# Reading a Nanobody Interface on a FeoA-like Domain

## The starting design and how it sits

Our target is a ferrous iron transporter FeoA-like domain-containing protein from an unclassified Luteitalea; the sequence may be one domain of it. The binder is a nanobody. Residues are numbered sequentially along each chain, not by an antibody scheme.

Target sequence: MAKHAVSPAPSGVAQPAGSPIPLSSLRDGAIARFKATAELDPASCDLLRALGLTRECQLTLCKAGEPCIVQVRSTRIGLSQAVANGIMVVPESHEG

Starting binder sequence: QVQLVESGGGLVQPGGSLRLSCAASGFTLGNYHMGWFRQDPGKEREFVAALSRGGGLTAYADSVKGRFTISRDNAKNTLYLQMNNPKPEDTAVYYCARFGLRGGTFGLRQYGYWGQGTQVTVSS

Co-folded model of the target and the binder:
Amino acid sequence: MAKHAVSPAPSGVAQPAGSPIPLSSLRDGAIARFKATAELDPASCDLLRALGLTRECQLTLCKAGEPCIVQVRSTRIGLSQAVANGIMVVPESHEG
Amino acid sequence: QVQLVESGGGLVQPGGSLRLSCAASGFTLGNYHMGWFRQDPGKEREFVAALSRGGGLTAYADSVKGRFTISRDNAKNTLYLQMNNPKPEDTAVYYCARFGLRGGTFGLRQYGYWGQGTQVTVSS
Repeated sequence: MAKHAVSPAPSGVAQPAGSPIPLSSLRDGAIARFKATAELDPASCDLLRALGLTRECQLTLCKAGEPCIVQVRSTRIGLSQAVANGIMVVPESHEG
Repeated sequence: QVQLVESGGGLVQPGGSLRLSCAASGFTLGNYHMGWFRQDPGKEREFVAALSRGGGLTAYADSVKGRFTISRDNAKNTLYLQMNNPKPEDTAVYYCARFGLRGGTFGLRQYGYWGQGTQVTVSS
């Protein structure tokens, strides 16, 4: 029974932490790293990459909702929920 | 074959507004990601705004966010940049661009087709 419903990060079971979640599930002000796109059309993936959303890229969720507003470096990107749901990120948590 | 022709530039007062147009020919504009860039003399082209083919993604440089709006009219095969509350720093040649990925290189230099540009001058 290796259940970690509330992500008991480093204690319990020795599992990889930081599973990717959809960008659309972040809250205002959250910082995360880009991991992958999932079920997005190739053209959208290409544009995001051209705008600097590449592996390990840090991003900030500026405003949740529709549109979802994300900051990547000096660029603000507005995303529909459909697009934001297809962007997988790992939240950067600061745990003491 | 593929052509992008910018128009609508000119002199504008701070706090005014100006709408740039980019007429596309040789392709259906709505099937491609499109963008606006600008360039000061002696500098590299700077990203201004982008709009995805599906409309689910827009992007703006921090320097213009909240003041400029990218849009398109598919019936006219035309891309627009609405410039509200322009500042002297917005003075530049503005270019319309069509995304055309070649190879796997990342960055905004992936736009493969460009217009000739239209000058915008914001008086101080």

Structures and outcomes alike are computed: a structure prediction model's confidence in the interface stands in for binding, and nothing is measured in the lab.

In the model, the binder's second loop and the framework beside it do much of the work. Backbone hydrogen bonds link binder Gly56, Thr58, Tyr60 and Asp62 to target Ser80, Gly78, Arg76 and Ser74. Binder Leu57 sits on a greasy patch of target Leu47, Leu48, Ile77 and Leu79. Binder His33 and Phe99 also reach target Leu47, from the first and third loops.

Each candidate below changes the current lead, which at first is this starting design.

## His33Lys, Ala50Met and Ala59Asp

Problem: Binder His33 hydrogen-bonds to the backbone of target Ala43 and rests on Ala43 and Leu47. Binder Ala59 covers target Leu51 and Ile77, while binder Ala50 has no steady contact. Do these three substitutions undermine what the current lead already does well?

Solution: Yes, the prediction is far worse, and the lead stays. The model no longer places the complex confidently, so there are no new contacts to trust. Acidic Asp59 facing nonpolar residues is a likely contributor, but the three changes can't be separated.

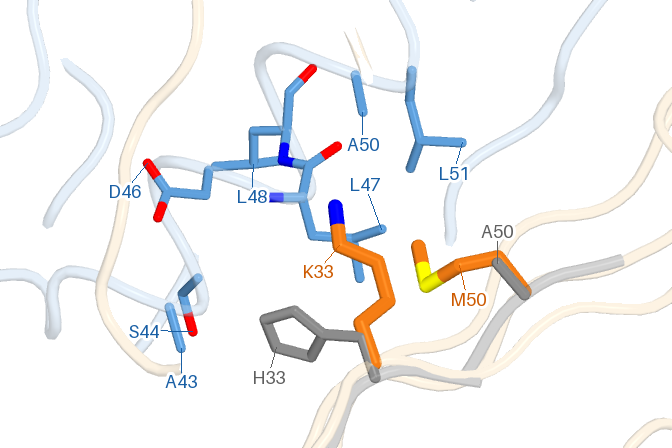
Binder His33Lys and Ala50Met near target Ala43, Asp46, Leu47 and Ala50, with the variant laid onto the earlier design's pose; old side chains are gray, new ones orange, target residues blue. Only one of the repeated predictions is pictured each time, with dashes for its possible hydrogen bonds; the text counts only contacts that most of the models share.

## Leu57Trp, Ala59Trp and Leu108Tyr

Problem: Binder Leu57 sits on target Leu47, Leu48, Ile77 and Leu79, and binder Ala59 on Leu51 and Ile77. Binder Leu108 touches nothing steadily. Does adding three large aromatics make this a better binder?

Solution: No, a much worse one by prediction; the lead is unchanged. Again the complex has no trustworthy placement. Tryptophan is far bulkier than leucine or alanine, so crowding is a reasonable inference, though not one we can pin to a single position.

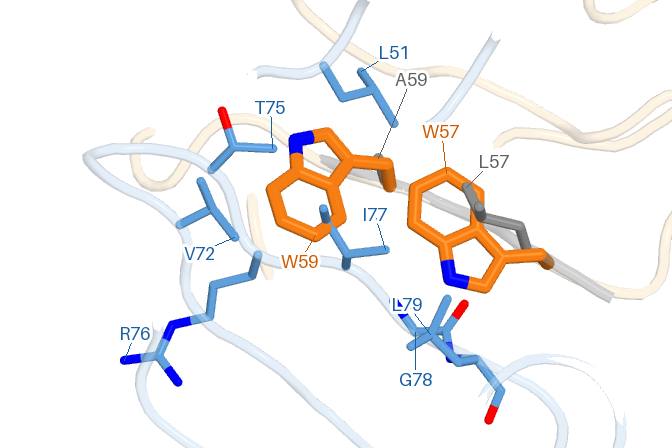
Binder Leu57Trp and Ala59Trp near target Leu51, Ile77 and Leu79, with the variant laid onto the earlier design's pose.

## Met34Val, Gly56Ala and Leu57Phe

Problem: Binder Gly56 makes a backbone hydrogen bond with target Ser80, and Leu57 fills the greasy patch just described. Binder Met34 has no steady target contact. Is this set an upgrade?

Solution: No, a steep downgrade in the model, and the lead stands. The predicted complex is too uncertain to read contacts from. Phe57 keeps the nonpolar character but is larger and aromatic, which may not suit the patch; the other two changes could also matter.

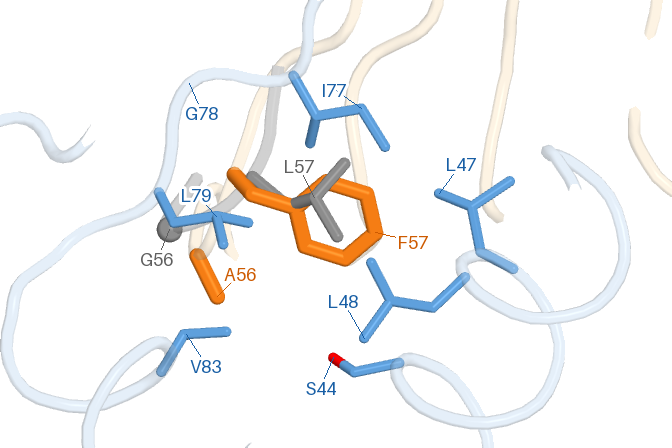
Binder Leu57Phe and Gly56Ala near target Leu47, Leu48, Ile77, Leu79 and Val83.

## Leu57Tyr

Problem: Now binder position 57 changes alone. Its leucine lies against target Leu47, Leu48, Ile77 and Leu79. Should we expect tyrosine to leave binding intact, or change it?

Solution: Change it, and much for the worse, the model predicts. The lead keeps Leu57, and the variant's pose can't be relied on. With nothing else altered, the loss belongs to this substitution. Tyrosine brings both a larger ring and a polar hydroxyl to a nonpolar patch, a plausible reason.

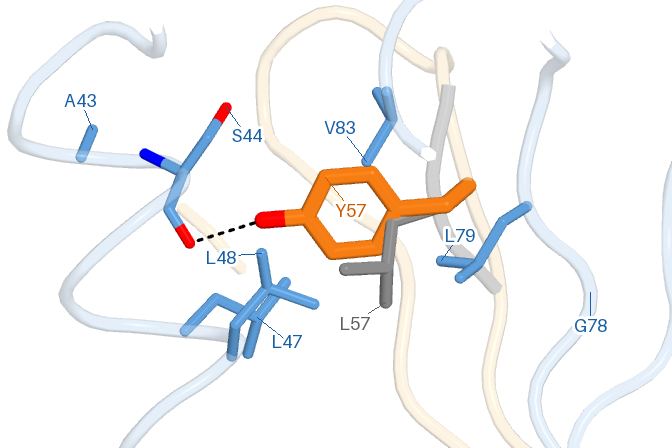
Binder Leu57Tyr near target Leu47, Leu48, Leu79 and Val83.

## His33Phe

Problem: Binder His33 hydrogen-bonds through its side chain to the backbone of target Ala43, and also rests on Ala43 and Leu47. Does the phenylalanine variant lose affinity for the target?

Solution: Yes, a large loss is predicted, and His33 stays in the lead. No dependable pose emerges. Phenylalanine is aromatic too, but its side chain cannot hydrogen-bond as histidine's does, so that missing bond is the likely culprit.

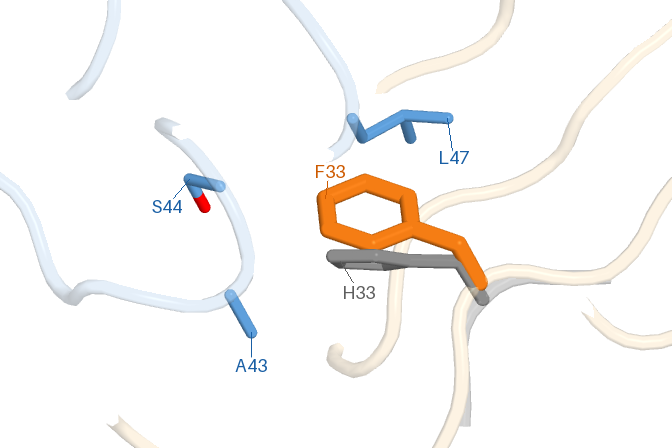
Binder His33Phe near target Ala43, Ser44 and Leu47, with the variant laid onto the earlier design's pose.

## Ala50Met, Arg53Val and Phe99Gln

Problem: Binder Arg53 lies against target Ala43, and binder Phe99 against target Leu47. Binder Ala50 makes no steady contact. Does this trio undermine the current lead's strengths?

Solution: Yes, severely, according to the prediction; nothing is carried forward. The model loses confidence in how the partners meet. Gln99 puts a polar group where an aromatic ring met leucine, a likely handicap, but the trio shares the blame.

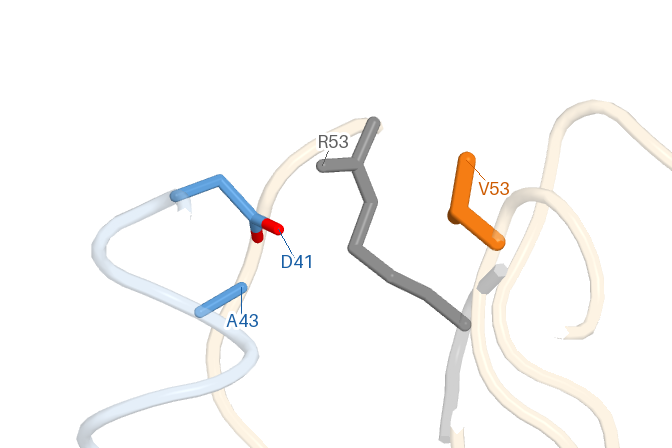
Binder Arg53Val near target Asp41 and Ala43.

## His33Ile, Gly56His and Leu101Asn

Problem: Binder His33 holds the backbone of target Ala43, binder Gly56 pairs with target Ser80 through its backbone, and binder Leu101 leans on target Asp46. Does changing all three make a better binder?

Solution: No, a far worse one is predicted, and the lead remains. The new contacts can't be read with confidence. Isoleucine, like phenylalanine, cannot replace histidine's side-chain hydrogen bond. That may be part of the story, alongside two untested partners.

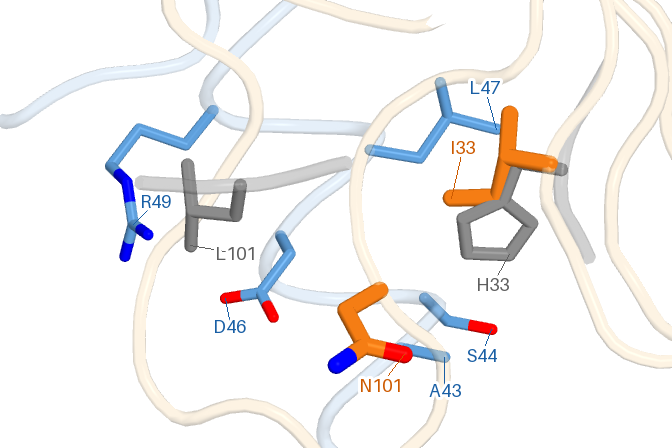
Binder His33Ile and Leu101Asn near target Ala43, Asp46 and Leu47, with the variant laid onto the earlier design's pose.

## Leu51Ile

Problem: Binder Leu51 only grazes target Leu47. Isoleucine is equally nonpolar and the same size, with a different branching. Is it an upgrade?

Solution: No, a downgrade in the model, clear but not drastic, so Leu51 stays. Ile51 grazes target Leu47 just as before. What disappears is the contact between binder Phe99 and that same target leucine, so the effect seems indirect.

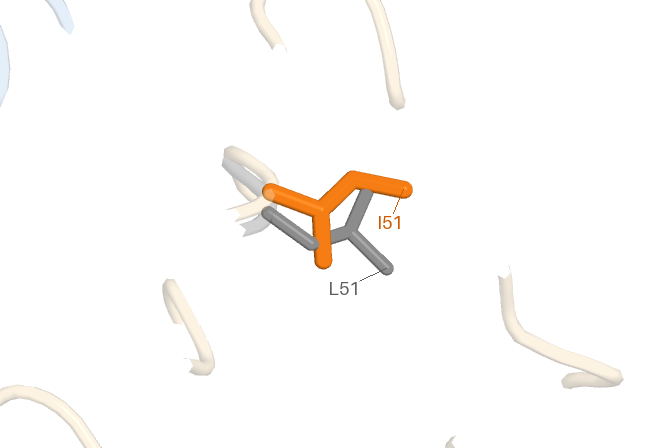
Binder Leu51Ile, with no target residue close enough to be drawn.

## Thr58Val

Problem: Binder Thr58 makes a backbone hydrogen bond with target Gly78. Should we expect valine to leave binding intact, or change it?

Solution: Change it, for the better, by prediction. Thr58Val joins the current lead. The backbone bond survives, and Val58 now also rests against target Gly78. Trading a hydroxyl for a methyl makes the side chain less polar, which probably favors that contact.

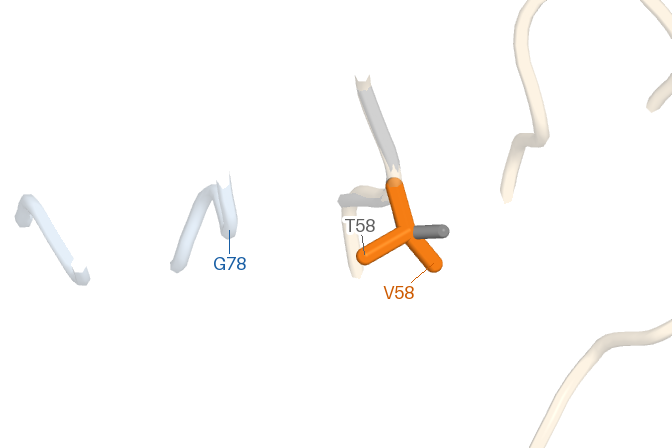
Binder Thr58Val near target Gly78.

## Thr105Tyr

Problem: Binder Thr105, in the third loop, just reaches target Ala50. Does the much larger tyrosine cost the binder affinity?

Solution: No, predicted affinity is about the same, and the lead keeps Thr105. Tyr105 has no steady target contact. Since little was touched before and little is touched now, a near-neutral result is unsurprising.

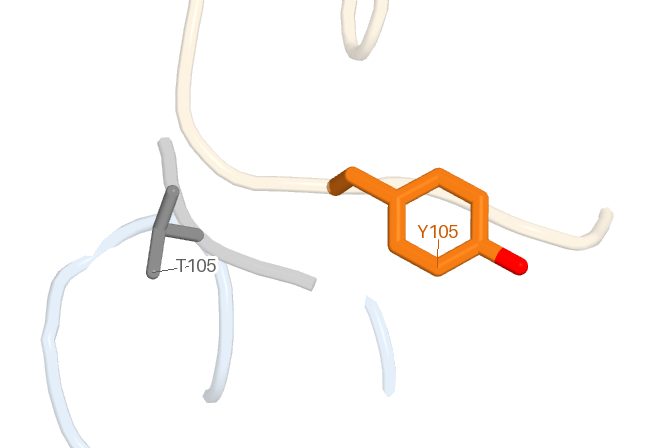
Binder Thr105Tyr, with the old binder laid onto the new pose and no target residue close enough to be drawn.

## Ala59Lys, Gly104Ser and Phe106Ile

Problem: Binder Ala59 covers target Leu51 and Ile77. Binder Phe106 lies on target Leu47, Ala50 and Leu51, and binder Gly104 lightly meets Arg49 and Ala50. Do these substitutions undermine the current lead?

Solution: Yes, the predicted damage is large; the lead stays put. The modelled complex loses its clear arrangement. Lys59 would bring a long, charged chain to a nonpolar spot, a likely problem, though the other two changes may contribute.

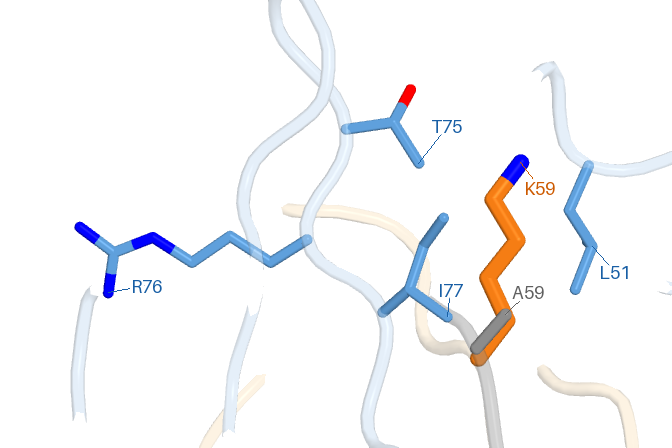
Binder Ala59Lys near target Leu51, Thr75, Arg76 and Ile77.

## Leu57Ile

Problem: Back to binder position 57, where leucine touches target Leu47, Leu48, Leu51, Ile77 and Leu79 in the current lead. Does isoleucine, its isomer, make a better binder?

Solution: Yes, a far better one by prediction, and Leu57Ile joins Thr58Val in the lead. Ile57 keeps Leu47, Leu48 and Leu79, gives up Leu51 and Ile77, and picks up Ser44 and Val83. A compact nonpolar side chain seems to suit this patch, but the contacts alone don't explain so large a gain.

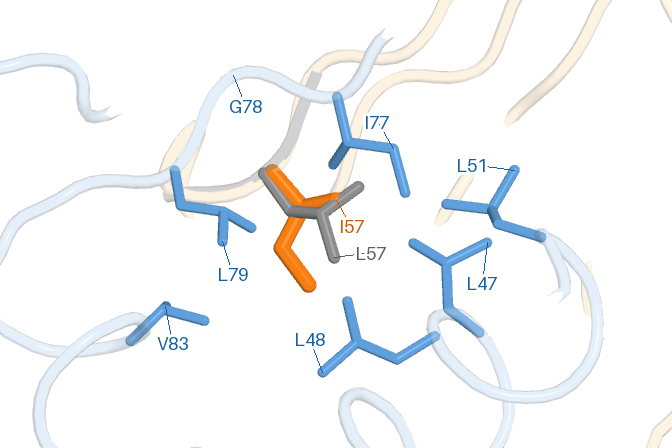
Binder Leu57Ile near target Leu47, Leu48, Ile77, Leu79 and Val83.

## Arg53Ser, Gly56Ala and Phe106Thr

Problem: Binder Arg53 now forms a salt bridge with target Asp41, and binder Gly56 still bonds to target Ser80 through its backbone. Binder Phe106 no longer has a steady contact. Is giving these up an upgrade?

Solution: Yes, an upgrade in the model, and all three changes enter the lead. Ser53 loses the salt bridge, Ala56 keeps the backbone bond, and Thr106 touches nothing steadily. Elsewhere, binder Leu108 settles on target Ala50. That contact may help, but no single substitution can claim the gain.

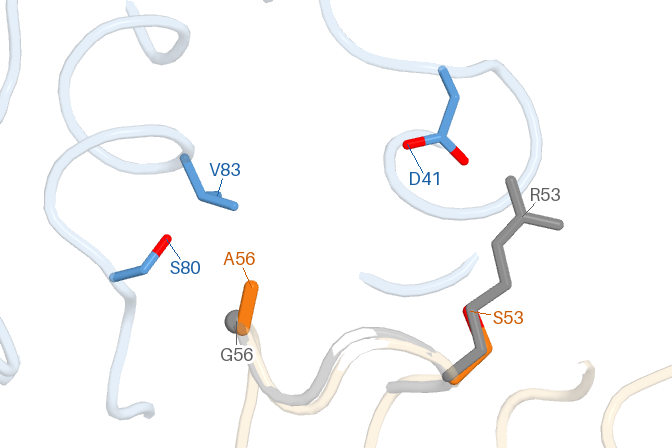
Binder Arg53Ser and Gly56Ala near target Asp41, Ser80 and Val83.

## Leu108Phe

Problem: Binder Leu108 now rests on target Ala50. Should we expect phenylalanine to leave binding intact, or change it?

Solution: Leave it essentially intact, the model says; the lead keeps Leu108. Phe108 holds Ala50 and adds target Leu51. Both side chains are nonpolar, which fits the similar result, yet the extra contact brings no clear predicted benefit.

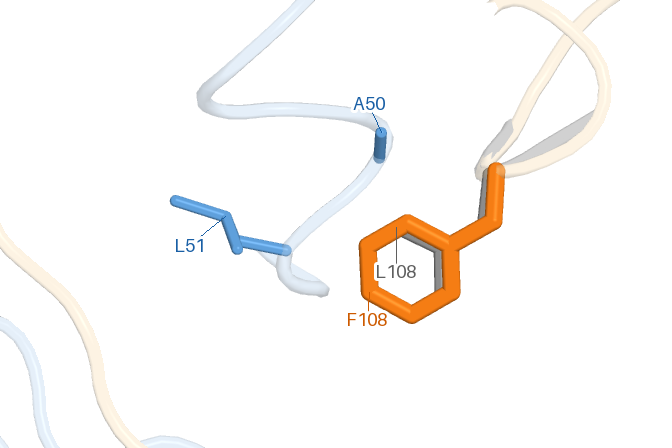
Binder Leu108Phe near target Ala50 and Leu51.

## Ser52Asp, Phe99Lys and Leu108Thr

Problem: Binder Phe99 now spans target Asp46, Leu47 and Ala50. Binder Leu108 sits on Ala50, and binder Ser52 skims Leu47. Does this variant lose affinity?

Solution: Yes, a large predicted loss, so the lead is unchanged. Lys99 retains only faint contact with Asp46 and Ala50, Thr108 has none that lasts, and Asp52 skims Ser44 and Leu47. Replacing nonpolar side chains with polar ones probably weakens this area, but the shares are unknown.

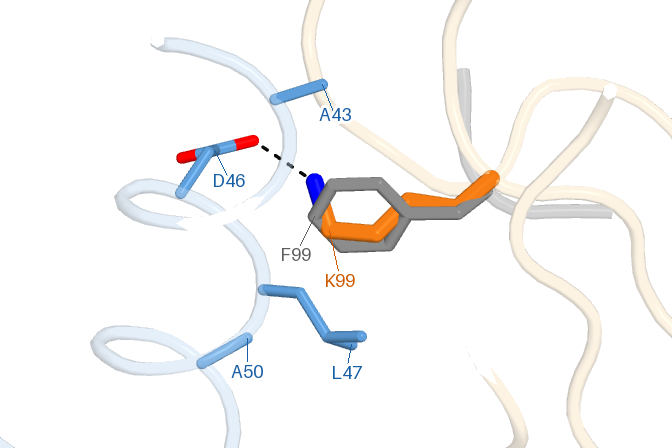
Binder Phe99Lys near target Ala43, Asp46, Leu47 and Ala50.

## Gly107Asn

Problem: Binder Gly107 comes just within reach of target Ala50, between more productive neighbors. Does asparagine undermine what the current lead does well?

Solution: Yes, it is predicted to be worse, and Gly107 remains. Asn107 has no steady contact, and binder Phe99 and Leu108 both lose their hold on target Ala50. A larger, polar side chain may disturb the loop around it.

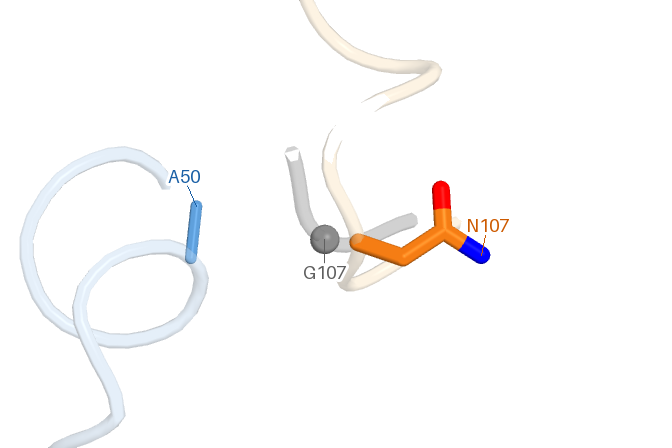
Binder Gly107Asn near target Ala50.

## Ser52Arg

Problem: Binder Ser52 makes only light contact with target Leu47. Does a long, positively charged arginine make a better binder?

Solution: No, a far worse one, the model predicts, and Ser52 is retained. The pose becomes unreliable. This is a lone change, so the loss is its own; arginine's bulk and charge beside a nonpolar leucine offer a likely reason.

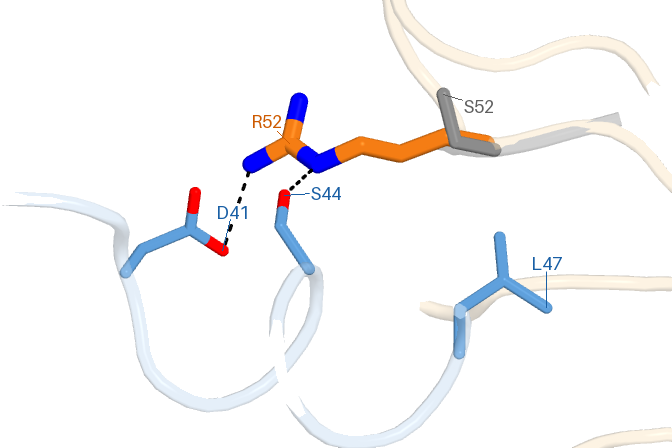
Binder Ser52Arg near target Asp41, Ser44 and Leu47.

## The design that results

The overall best by prediction carries Arg53Ser, Gly56Ala, Leu57Ile, Thr58Val and Phe106Thr. It ranks far above the starting design, with a confidently modelled interface. Whether it truly binds is unknown.

Final binder sequence: QVQLVESGGGLVQPGGSLRLSCAASGFTLGNYHMGWFRQDPGKEREFVAALSSGGAIVAYADSVKGRFTISRDNAKNTLYLQMNNPKPEDTAVYYCARFGLRGGTTGLRQYGYWGQGTQVTVSS

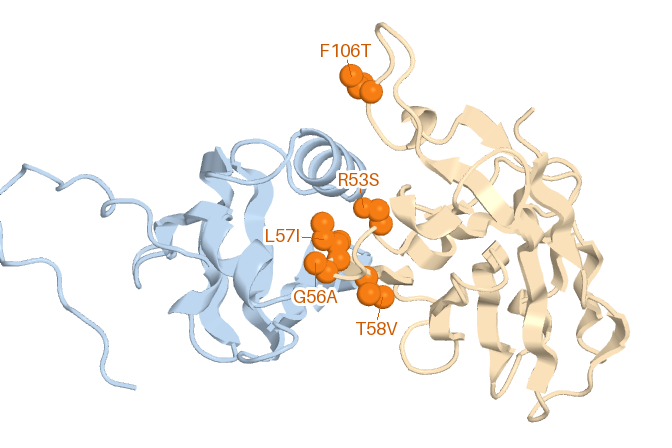
The whole final complex, target pale blue and binder pale orange, with side chains that differ from the start as orange spheres.

## What this target wants from a binder

The predictions favor a compact, branched nonpolar side chain at binder position 57, against target Leu47, Leu48, Leu79 and Val83. Isoleucine beats leucine; tyrosine alone fails badly, and tryptophan and phenylalanine fail in company.

At position 33 they favor histidine, which bonds to the backbone of target Ala43. Phenylalanine alone is far worse, and lysine and isoleucine fare no better in groups.

At position 58, valine improves on threonine while keeping the backbone bond to target Gly78. Small Ala59 looks worth keeping over target Leu51 and Ile77, though its replacements were never tried alone.

In the third loop, nonpolar side chains at 99 and 108 suit target Leu47 and Ala50. Leucine and phenylalanine are about equal at 108; the evidence for Phe99 comes only from grouped changes. Gly107 seems to help its neighbors keep their contacts.

Avoid arginine at position 52, and be wary of charge or large rings against the greasy patch. And don't count contacts alone: losing the Arg53 salt bridge came with a predicted gain, while an added contact at 108 brought none.